Editing a minibinder against a DUF86 domain-containing protein

The binder covers a mostly helical patch of a bacterial DUF86 domain-containing protein, where hydrophobic side chains mix with charged ones and loops line the edge.

Target sequence: MNLKNDRIYLEHILDEIYRIEDFLQGWTENEFLTSDVTADHYAVVRGLEIIGEAASKVSQAYRNDHPELPWRDMIDMRNKVIHEYLSVEYSVVWKTATEDLPLLKRQIESVLKA

Starting binder, 69 residues: PRRPPLSPEERAAFEAIFRRMMRLLKDPESDLADARAIYEQIRTNPGLSPESKADLARWLEETVAFKFQ

Predicted complex (target, then binder):
């Protein structure tokens, strides 16, 4: 088990959550869902793909030691956007970013403090 | 502040580069030469505004840092 590399991937996930939060600060849900596509929309999708990729690189041993983290949901996050990001459903992107990521952020912060 | 919507023409150029960047991230055979090719595409693409070039270049640099070091 390479604990240093596994924690680095968690730090990347946390950084991406902060970036996604920053990108969305200027948006309401209605504006995000009704606007023509902007660079901010791509930025959020990119961030979700990186979260999934980083989670997939964390060792199984580390995942087994931290069952409190939602590993499957993180990895599936990238699967939602990887193959057909042109057909991405932005309502799912918005809900993921605004409902799921705040909890994930707190969970990862707690793990990294320990 | 919020980015304005991309025109259809700029969106096409932006998406082509975005897809290359995502393949760079996911493809285990990708290397720094692939990244340099994407940088050159960003720099020289006449369909991209200066703002789009800045966004894509920054994201590419972050992607390279994540994947290769």
């Amino acid at each position: 088990m390479n604990l240093k590399n596994d924690r680095i991937y968690l730090e990347h996930i946390l950084d991406e959550i902060y970036r996604i939060e920053d990108f969305l600060q200027g948006w309401t849900e209605n504006e995000f869902l009704t606007s023509d596509v902007t660079a901010d929309h791509y930025a959020v999708v990119r961030g979700l793909e990186i979260i999934g990729e980083a989670a997939s690189k964390v060792s199984q041993a580390y995942r087994n030691d931290h069952p409190e983290l939602p590993w499957r949901d993180m990895i599936d996050m990238r699967n939602k956007v990887i193959h057909e990001y042109l057909s991405v459903e932005y309502s799912v992107v918005w809900k993921t970013a605004t409902e799921d990521l705040p909890l994930l952020k707190r969970q990862i912060e707690s793990v990294l403090k320990a | 502040p919020r980015r304005p919507p991309l025109s259809p023409e700029e969106r096409a150029a932006f998406e082509a580069i975005f897809r290359r960047m995502m393949r760079l991230l996911k493809d285990p055979e990708s290397d720094l030469a692939d990244a340099r090719a994407i940088y050159e595409q960003i720099r020289t693409n006449p369909g991209l505004s200066p703002e789009s070039k800045a966004d894509l270049a920054r994201w590419l640099e972050e992607t390279v840092a994540f994947k290769f070091q």

The binder meets this surface with its N-terminal loop and its first and third helices. Every structure and outcome here is computed, with a model's judgement of the interface standing in for an assay. Each trial edits the parent, meaning the best design so far. Residues belong to the binder unless marked as the target's.

1. Do Arg3Ser and Lys26Arg carry any binding penalty? Prediction: None; binding improves. In the loop, Ser3 gives up arginine's packing against target Ala39 and Asp40, but keeps the backbone hydrogen bond to Asp40 and adds hydrogen bonding there. On helix 1, Lys26 only grazes target Glu49, whereas Arg26 forms a salt bridge with it, despite the nearby positive charge of target Arg78. Either edit could explain the gain, and both carry forward.

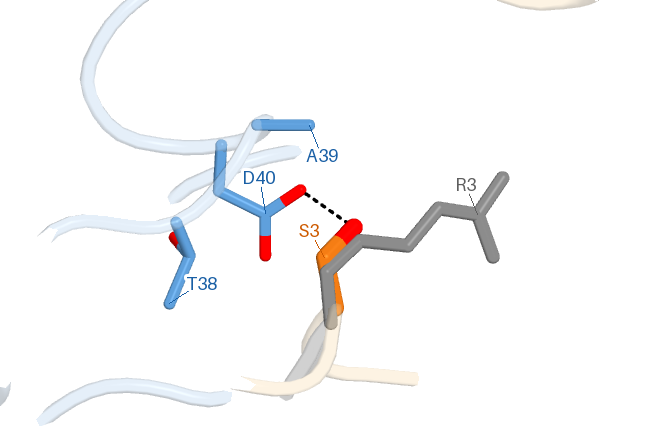
Arg3Ser beside target Thr38, Ala39 and Asp40, with the old side chain gray, the new one orange and target residues blue. Dashes in these pictures mark polar contacts in a single prediction; only those that persist from model to model count as bonds in the text.

2. Do Glu15Lys and Leu25Phe, both on helix 1, affect binding? Prediction: They seem to; it weakens sharply. Glu15 rests against target Tyr42, which Lys15 merely brushes. Phe25 keeps leucine's neighbours, target Glu49, Ile50 and Glu53, and Arg11 even gains a salt bridge to target Asp36. These contacts leave so large a loss unexplained.

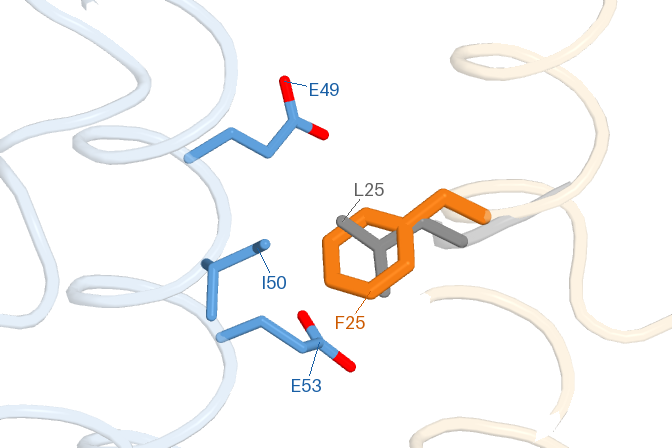
Leu25Phe with target Glu49, Ile50 and Glu53.

3. How would you characterise binding after Ser3Lys, Phe18His, Leu25His and Arg26Lys? Prediction: Severely impaired. The model cannot place this variant reliably, so only the old contacts can guide us. Phe18 lies against target Tyr42, Val45 and Arg46, and Leu25 against target Ile50. Polar histidines may suit these spots poorly, though both edits from trial 1 are lost too.

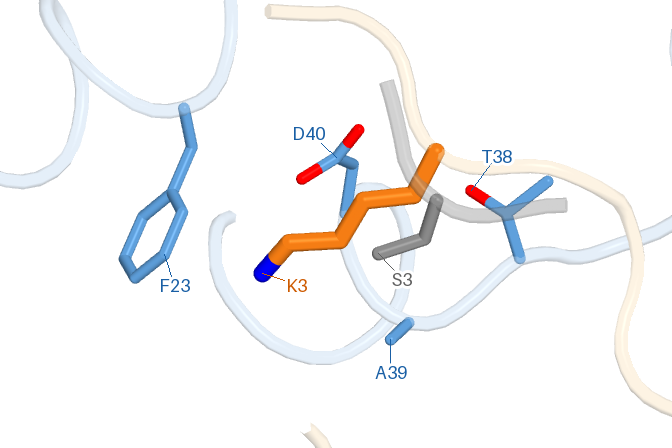
Ser3Lys with target Phe23, Thr38, Ala39 and Asp40.

4. Is the binder worse than the parent after Ser3Arg, Leu6Arg, Met21Phe and Glu62Lys? Prediction: Yes, it binds far worse, and its placement is uncertain. In the parent, Leu6 nestles against target Thr38 and Tyr42, while Met21 hardly reaches the target. Glu62, on helix 3, forms salt bridges with target Arg19 and Arg46, which would plausibly repel a lysine.

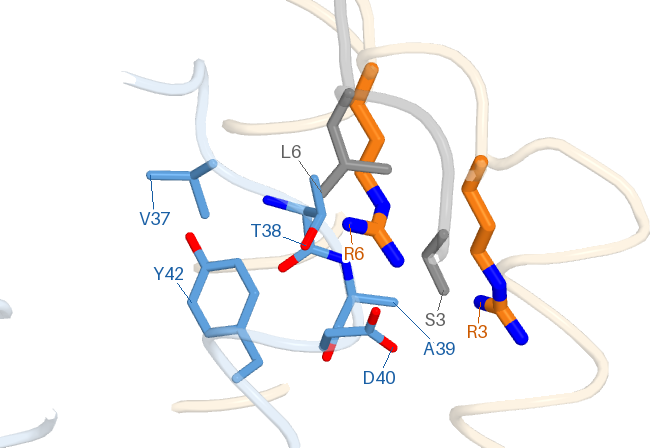
Ser3Arg and Leu6Arg near target Val37, Thr38, Asp40 and Tyr42, with the variant laid onto the parent's pose.

5. Is there a binding cost to Phe18Leu with Arg26Lys? Prediction: Yes, a heavy one. The binder settles differently: Leu18 meets target Val37 and Thr38 instead of Tyr42, Val45 and Arg46, and Lys26 has no salt bridge to target Glu49. The ring and the salt bridge may together hold helix 1 in position.

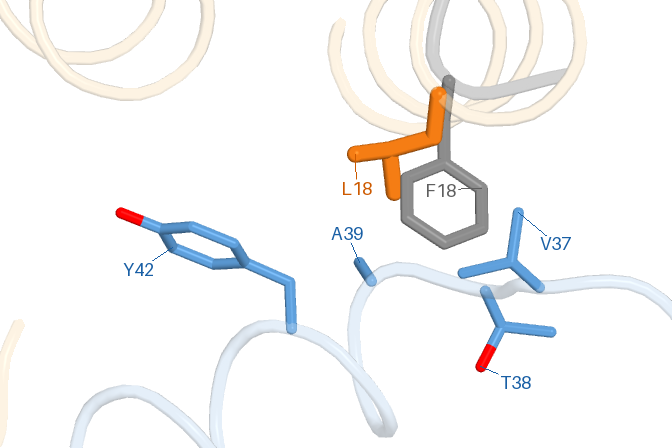
Phe18Leu near target Val37, Thr38, Ala39 and Tyr42, with the parent laid onto the new pose.

6. Do Arg2Ser and Met22Tyr make a difference to binding? Prediction: Apparently so; it is much weaker, and no dependable arrangement emerges. Serine cannot reproduce Arg2's salt bridge to target Glu31. Flexible Met22 fits against target Arg46 and Glu49, where a rigid ring might be awkward.

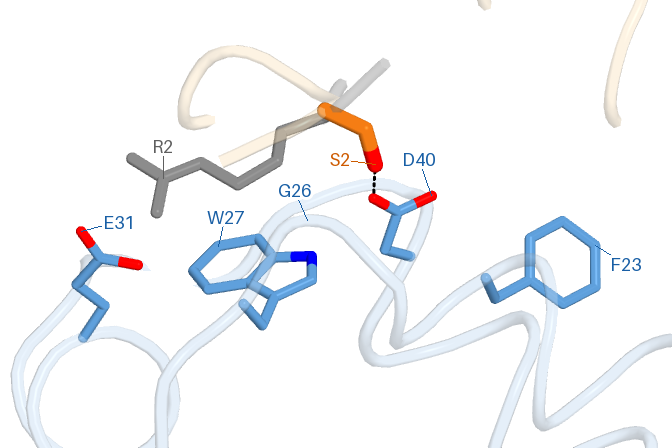
Arg2Ser with target Gly26, Trp27 and Glu31.

7. What is the binding outcome of Arg2Ser with Phe18Leu? Prediction: Greatly impaired binding. Ser2 still touches target Trp27, but the salt bridge to target Glu31 is gone. Leu18 keeps target Tyr42 and reaches Tyr85, while losing Val45 and Arg46. Ser3, Leu25 and Trp59 also shed contacts, suggesting that the disturbance spreads.

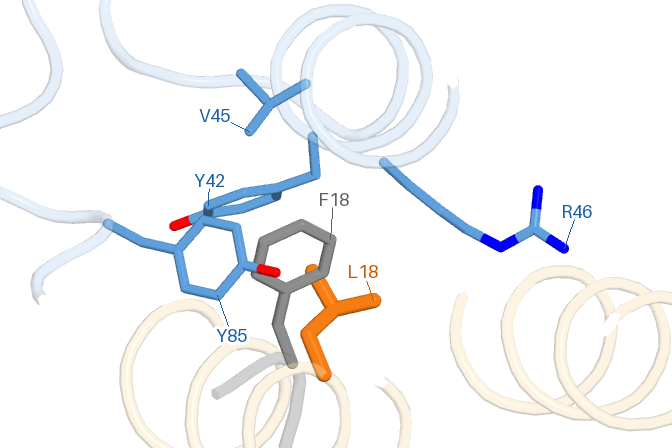
Phe18Leu with target Tyr42, Val45, Arg46 and Tyr85.

8. Do Arg2Gly, Pro4Glu, Phe18Leu and Arg26Asn leave a poorer binder than the parent? Prediction: Yes, much poorer. The salt bridges to target Glu31 and Glu49 both vanish, while position 4 stays peripheral. Leu18 touches target Tyr42, Arg46 and Tyr85 but again misses Val45. Leucine may not fill the ring's place, although it is never tested alone.

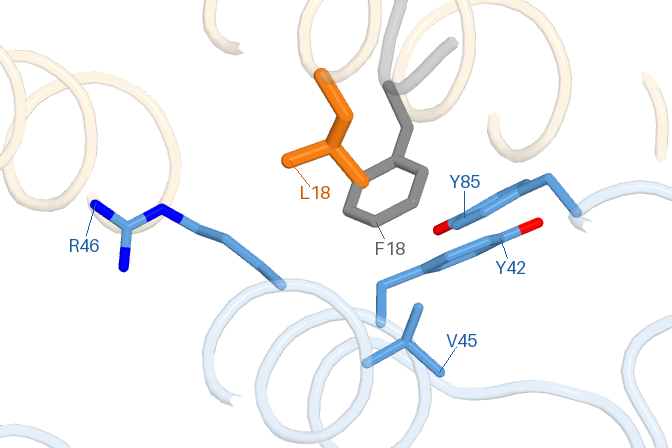
Phe18Leu with target Tyr42, Val45, Arg46 and Tyr85 in this variant.

9. Any binding penalty from Ser3Arg, Phe18Arg, Arg26Leu and Phe66Glu? Prediction: Yes, a steep one, with no trustworthy docking. Arg18 would bring positive charge beside target Arg46. Glu66 would put an acid where helix 3's phenylalanine sits among target Tyr9, His12, Glu53 and Ala54. Either could be unfavourable, as could the other edits.

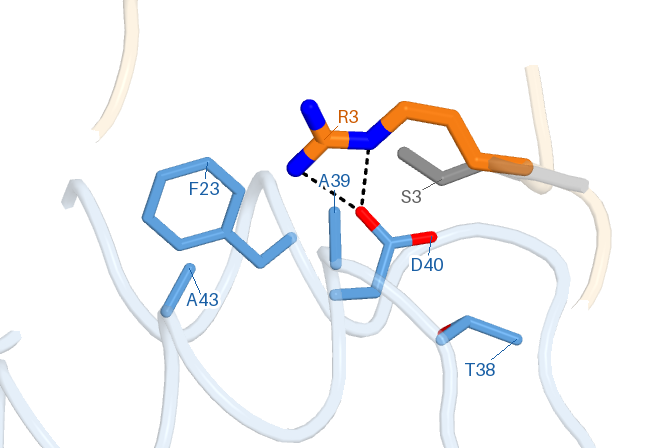
Ser3Arg with target Phe23, Thr38, Asp40 and Ala43.

10. Do Arg23Thr, Asp31Thr, Trp59Glu and Thr63Ile alter binding? Prediction: They seem to; it improves. Positions 23 and 31 make no lasting target contact before or after. On helix 3, Trp59 spreads over target Ala39, Tyr42, Ala43 and Arg46; Glu59 keeps Ala43 and forms a salt bridge with Arg46, as Glu62 loses its own. Ile63 replaces a hydrogen bond to that arginine with packing, and Asp55 now meets target Ala39. Pairing the arginine's charge while covering its carbon chain may help, though no edit is isolated. All four carry forward into the new parent.

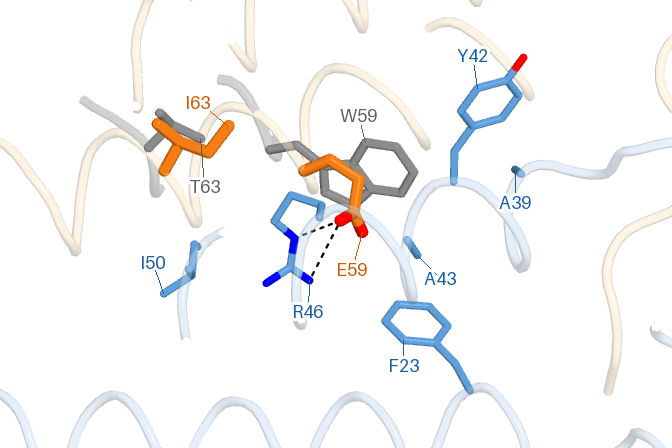
Trp59Glu and Thr63Ile with target Ala39, Tyr42, Ala43 and Arg46.

11. How does binding fare with Arg2Pro, Phe18Val, Arg19Thr and Phe66Ile? Prediction: It is badly impaired. Pro2 forfeits the salt bridge to target Glu31, and Thr19 loses touch with target Leu86. Val18 retains only target Arg46, while Ile66 loses target Tyr9, Ile50 and Glu53 and picks up Lys57. Short, branched side chains appear unable to span what the rings cover.

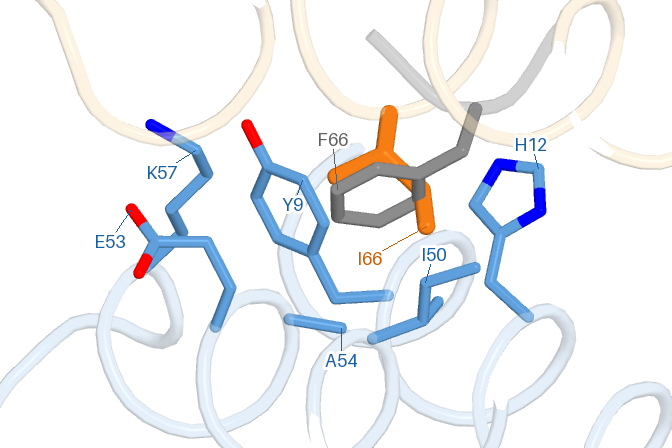
Phe66Ile with target Tyr9, His12, Ile50, Glu53, Ala54 and Lys57.

12. Does the binder fall behind the parent with Arg11Ala and Glu59Met? Prediction: Yes, it binds worse. On helix 1, Ala11 only skims target Val37, where arginine rests firmly. Met59 lies against target Tyr42, Ala43 and Arg46 but cannot form a salt bridge. Glu62 regains its bridge to that arginine, apparently without making up the difference.

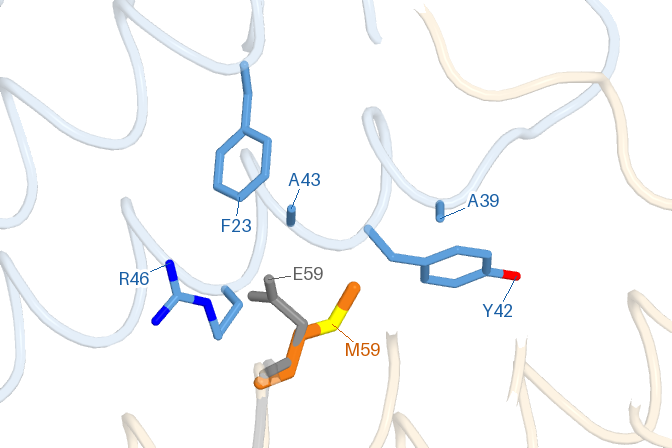
Glu59Met with target Tyr42, Ala43 and Arg46.

13. Do Glu15Leu and Arg26Phe come at a price in binding? Prediction: Yes, a high one, and the model finds no convincing fit. Glu15's contact with target Tyr42 is at stake, and Phe26 offers no charge to target Glu49. A greasier helix 1 may be a poor match for this partly charged surface.

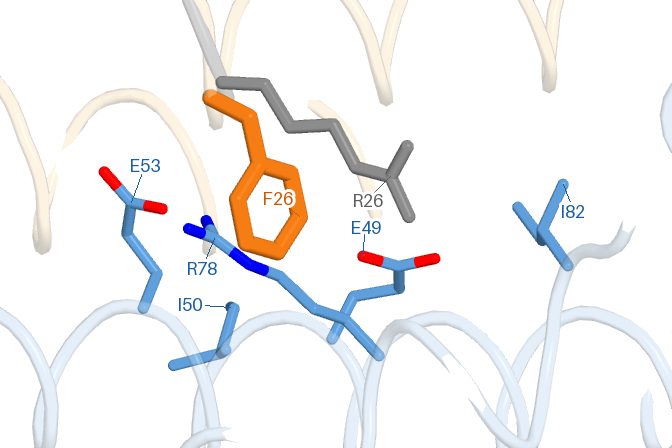
Arg26Phe near target Glu49, Glu53 and Arg78, with the variant laid onto the parent's pose.

14. Does binding respond to Pro1Arg, Glu15His, Glu59Met and Glu61Arg? Prediction: It seems to, weakening greatly and leaving the placement unresolved. Pro1 and Glu61 have little or no target contact in the parent; Glu15 meets target Tyr42, and Glu59 pairs with target Arg46. Trading acids for neutral or positive residues may disfavour a patch bearing arginines.

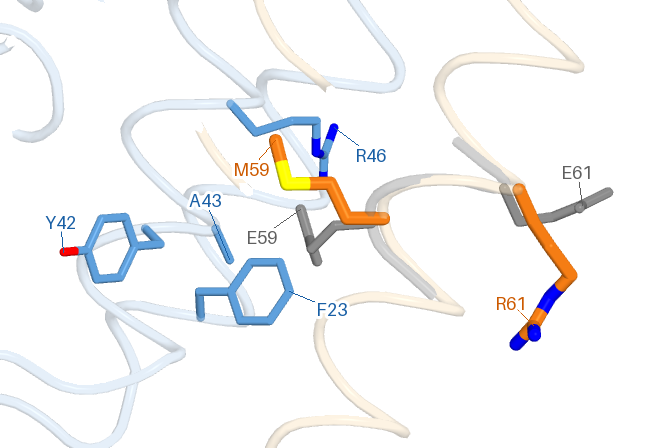
Glu59Met and Glu61Arg near target Tyr42, Ala43 and Arg46, with the variant laid onto the parent's pose.

15. How would you describe binding after Arg26Leu and Phe66Glu? Prediction: Strongly impaired, with no reliable structure for the complex. Leucine cannot pair with target Glu49, and glutamate would replace a well-surrounded ring with negative charge near target Glu53. This pair also features in trial 9; here it suffices for a large predicted loss with Phe18 intact.

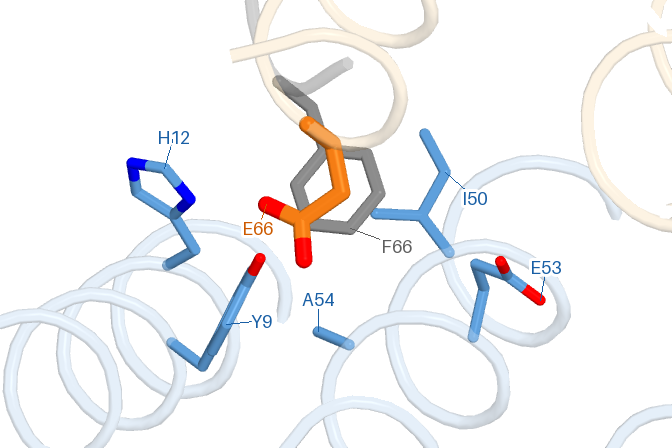
Phe66Glu with target Tyr9, His12, Ile50, Glu53 and Ala54.

16. Is this a weaker binder than the parent after Pro4Leu, Arg11Ile, Arg19Tyr and Phe66Leu? Prediction: Yes, it binds worse. Leu4 remains marginal and Ile11 keeps target Val37, but Tyr19 loses target Leu86. Leu66 holds target Tyr9, His12 and Ala54 while releasing Ile50 and Glu53, so it seems only a partial substitute. Phe18 also slips off target Tyr42.

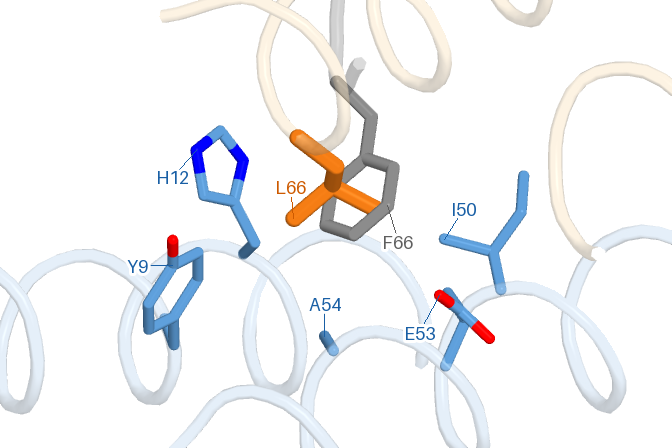
Phe66Leu with target Tyr9, His12, Ile50, Glu53 and Ala54.

17. Is binding penalised by Pro5Tyr, Leu25Ile, Arg26Ser and Glu59Lys? Prediction: Yes, heavily, and the binder adopts another orientation. Position 5 moves from target Asp36 and Thr38 to Glu16, Arg19 and Ala43. Ile25 leaves target Ile50 for Leu86, and Ser26 has no stable partner. Lys59 pairs with target Glu49 instead of Arg46, so the charge reversal may encourage the shift.

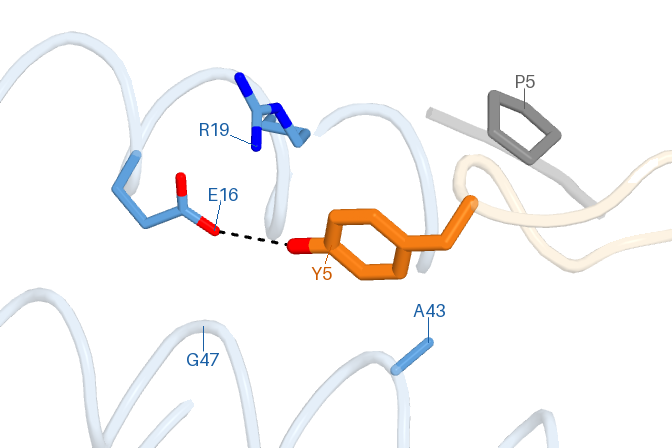
Pro5Tyr near target Glu16, Arg19 and Ala43, with the parent laid onto the new pose.

18. Do Arg11Lys, Asp55Glu, Glu62Arg and Ile63Asn have an effect on binding? Prediction: They appear to; it drops sharply. Lys11 and Glu55 only glance off target Val37 and Ala39, respectively. Arg62 gains a salt bridge to target Glu16 but faces like charge at target Arg19, glutamate's former partner. Asn63 exchanges packing for a hydrogen bond to target Arg46. The new polar contacts seem not to repay what is lost.

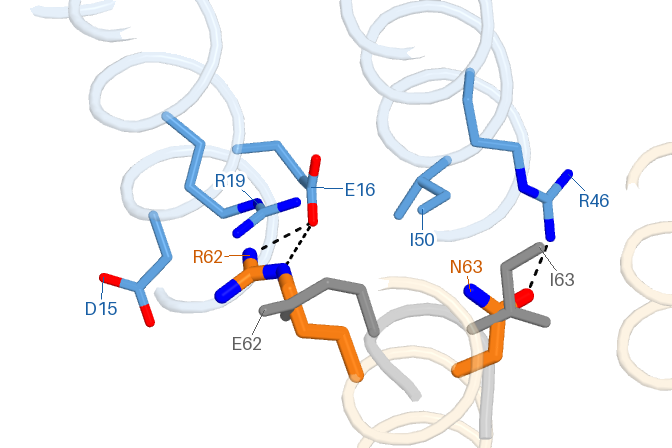
Glu62Arg and Ile63Asn with target Glu16, Arg19 and Arg46.

19. What becomes of binding with Pro1Arg, Glu15Ser, Thr23Val and Glu59Leu? Prediction: It is severely impaired, and the binder's position is in doubt. Pro1 and Thr23 contribute little direct contact in the parent. Ser15 may be too short to reach target Tyr42, and Leu59 cannot balance the charge of target Arg46.

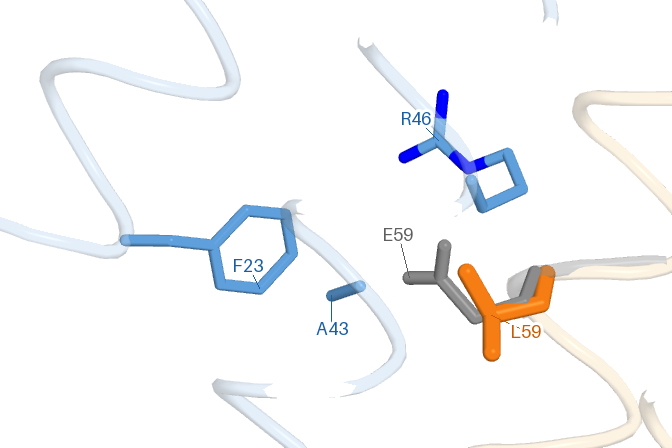
Glu59Leu near target Phe23, Ala43 and Arg46, with the variant laid onto the parent's pose.

The best design is the one from trial 10, carrying Arg3Ser, Arg23Thr, Lys26Arg, Asp31Thr, Trp59Glu and Thr63Ile. Its interface is confidently modelled, and it is predicted to bind better than the start.

Final binder: PRSPPLSPEERAAFEAIFRRMMTLLRDPESTLADARAIYEQIRTNPGLSPESKADLARELEEIVAFKFQ

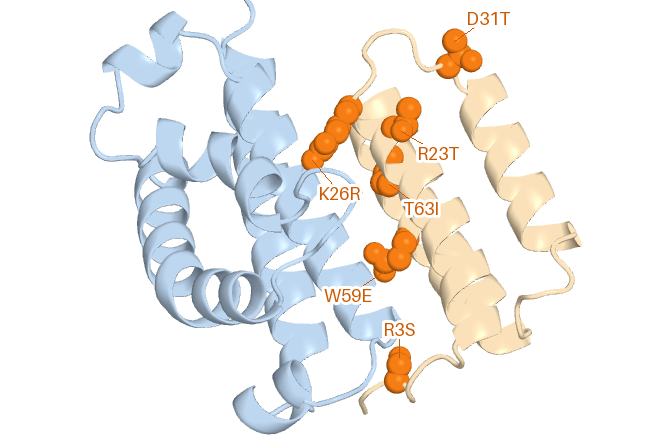
The final complex, with the target pale blue, the binder pale orange and side chains that differ from the start as orange spheres.

What does this target want? Every trial combines edits, so preferences at single positions are inferences. The predictions favour phenylalanine at 18, against target Tyr42, Val45 and Arg46, and at 66, against target Tyr9, His12 and Ile50. They favour keeping Met22 and Leu25 along helix 1, and Glu15 beside target Tyr42. Phe14 and the backbone hydrogen bond from Leu6 to target Val37 also persist from start to finish.

Around that packing, the predictions favour matched charges: Arg2 for target Glu31, Arg26 for target Glu49, Glu59 for target Arg46 and Glu62 for target Arg19. Ser3 supplies hydrogen bonding to target Asp40, and Ile63 a nonpolar surface against target Arg46. They argue against smaller or charged replacements for the rings at 18 and 66, removing the arginines at 2 and 26, and putting positive charge at 59 or 62.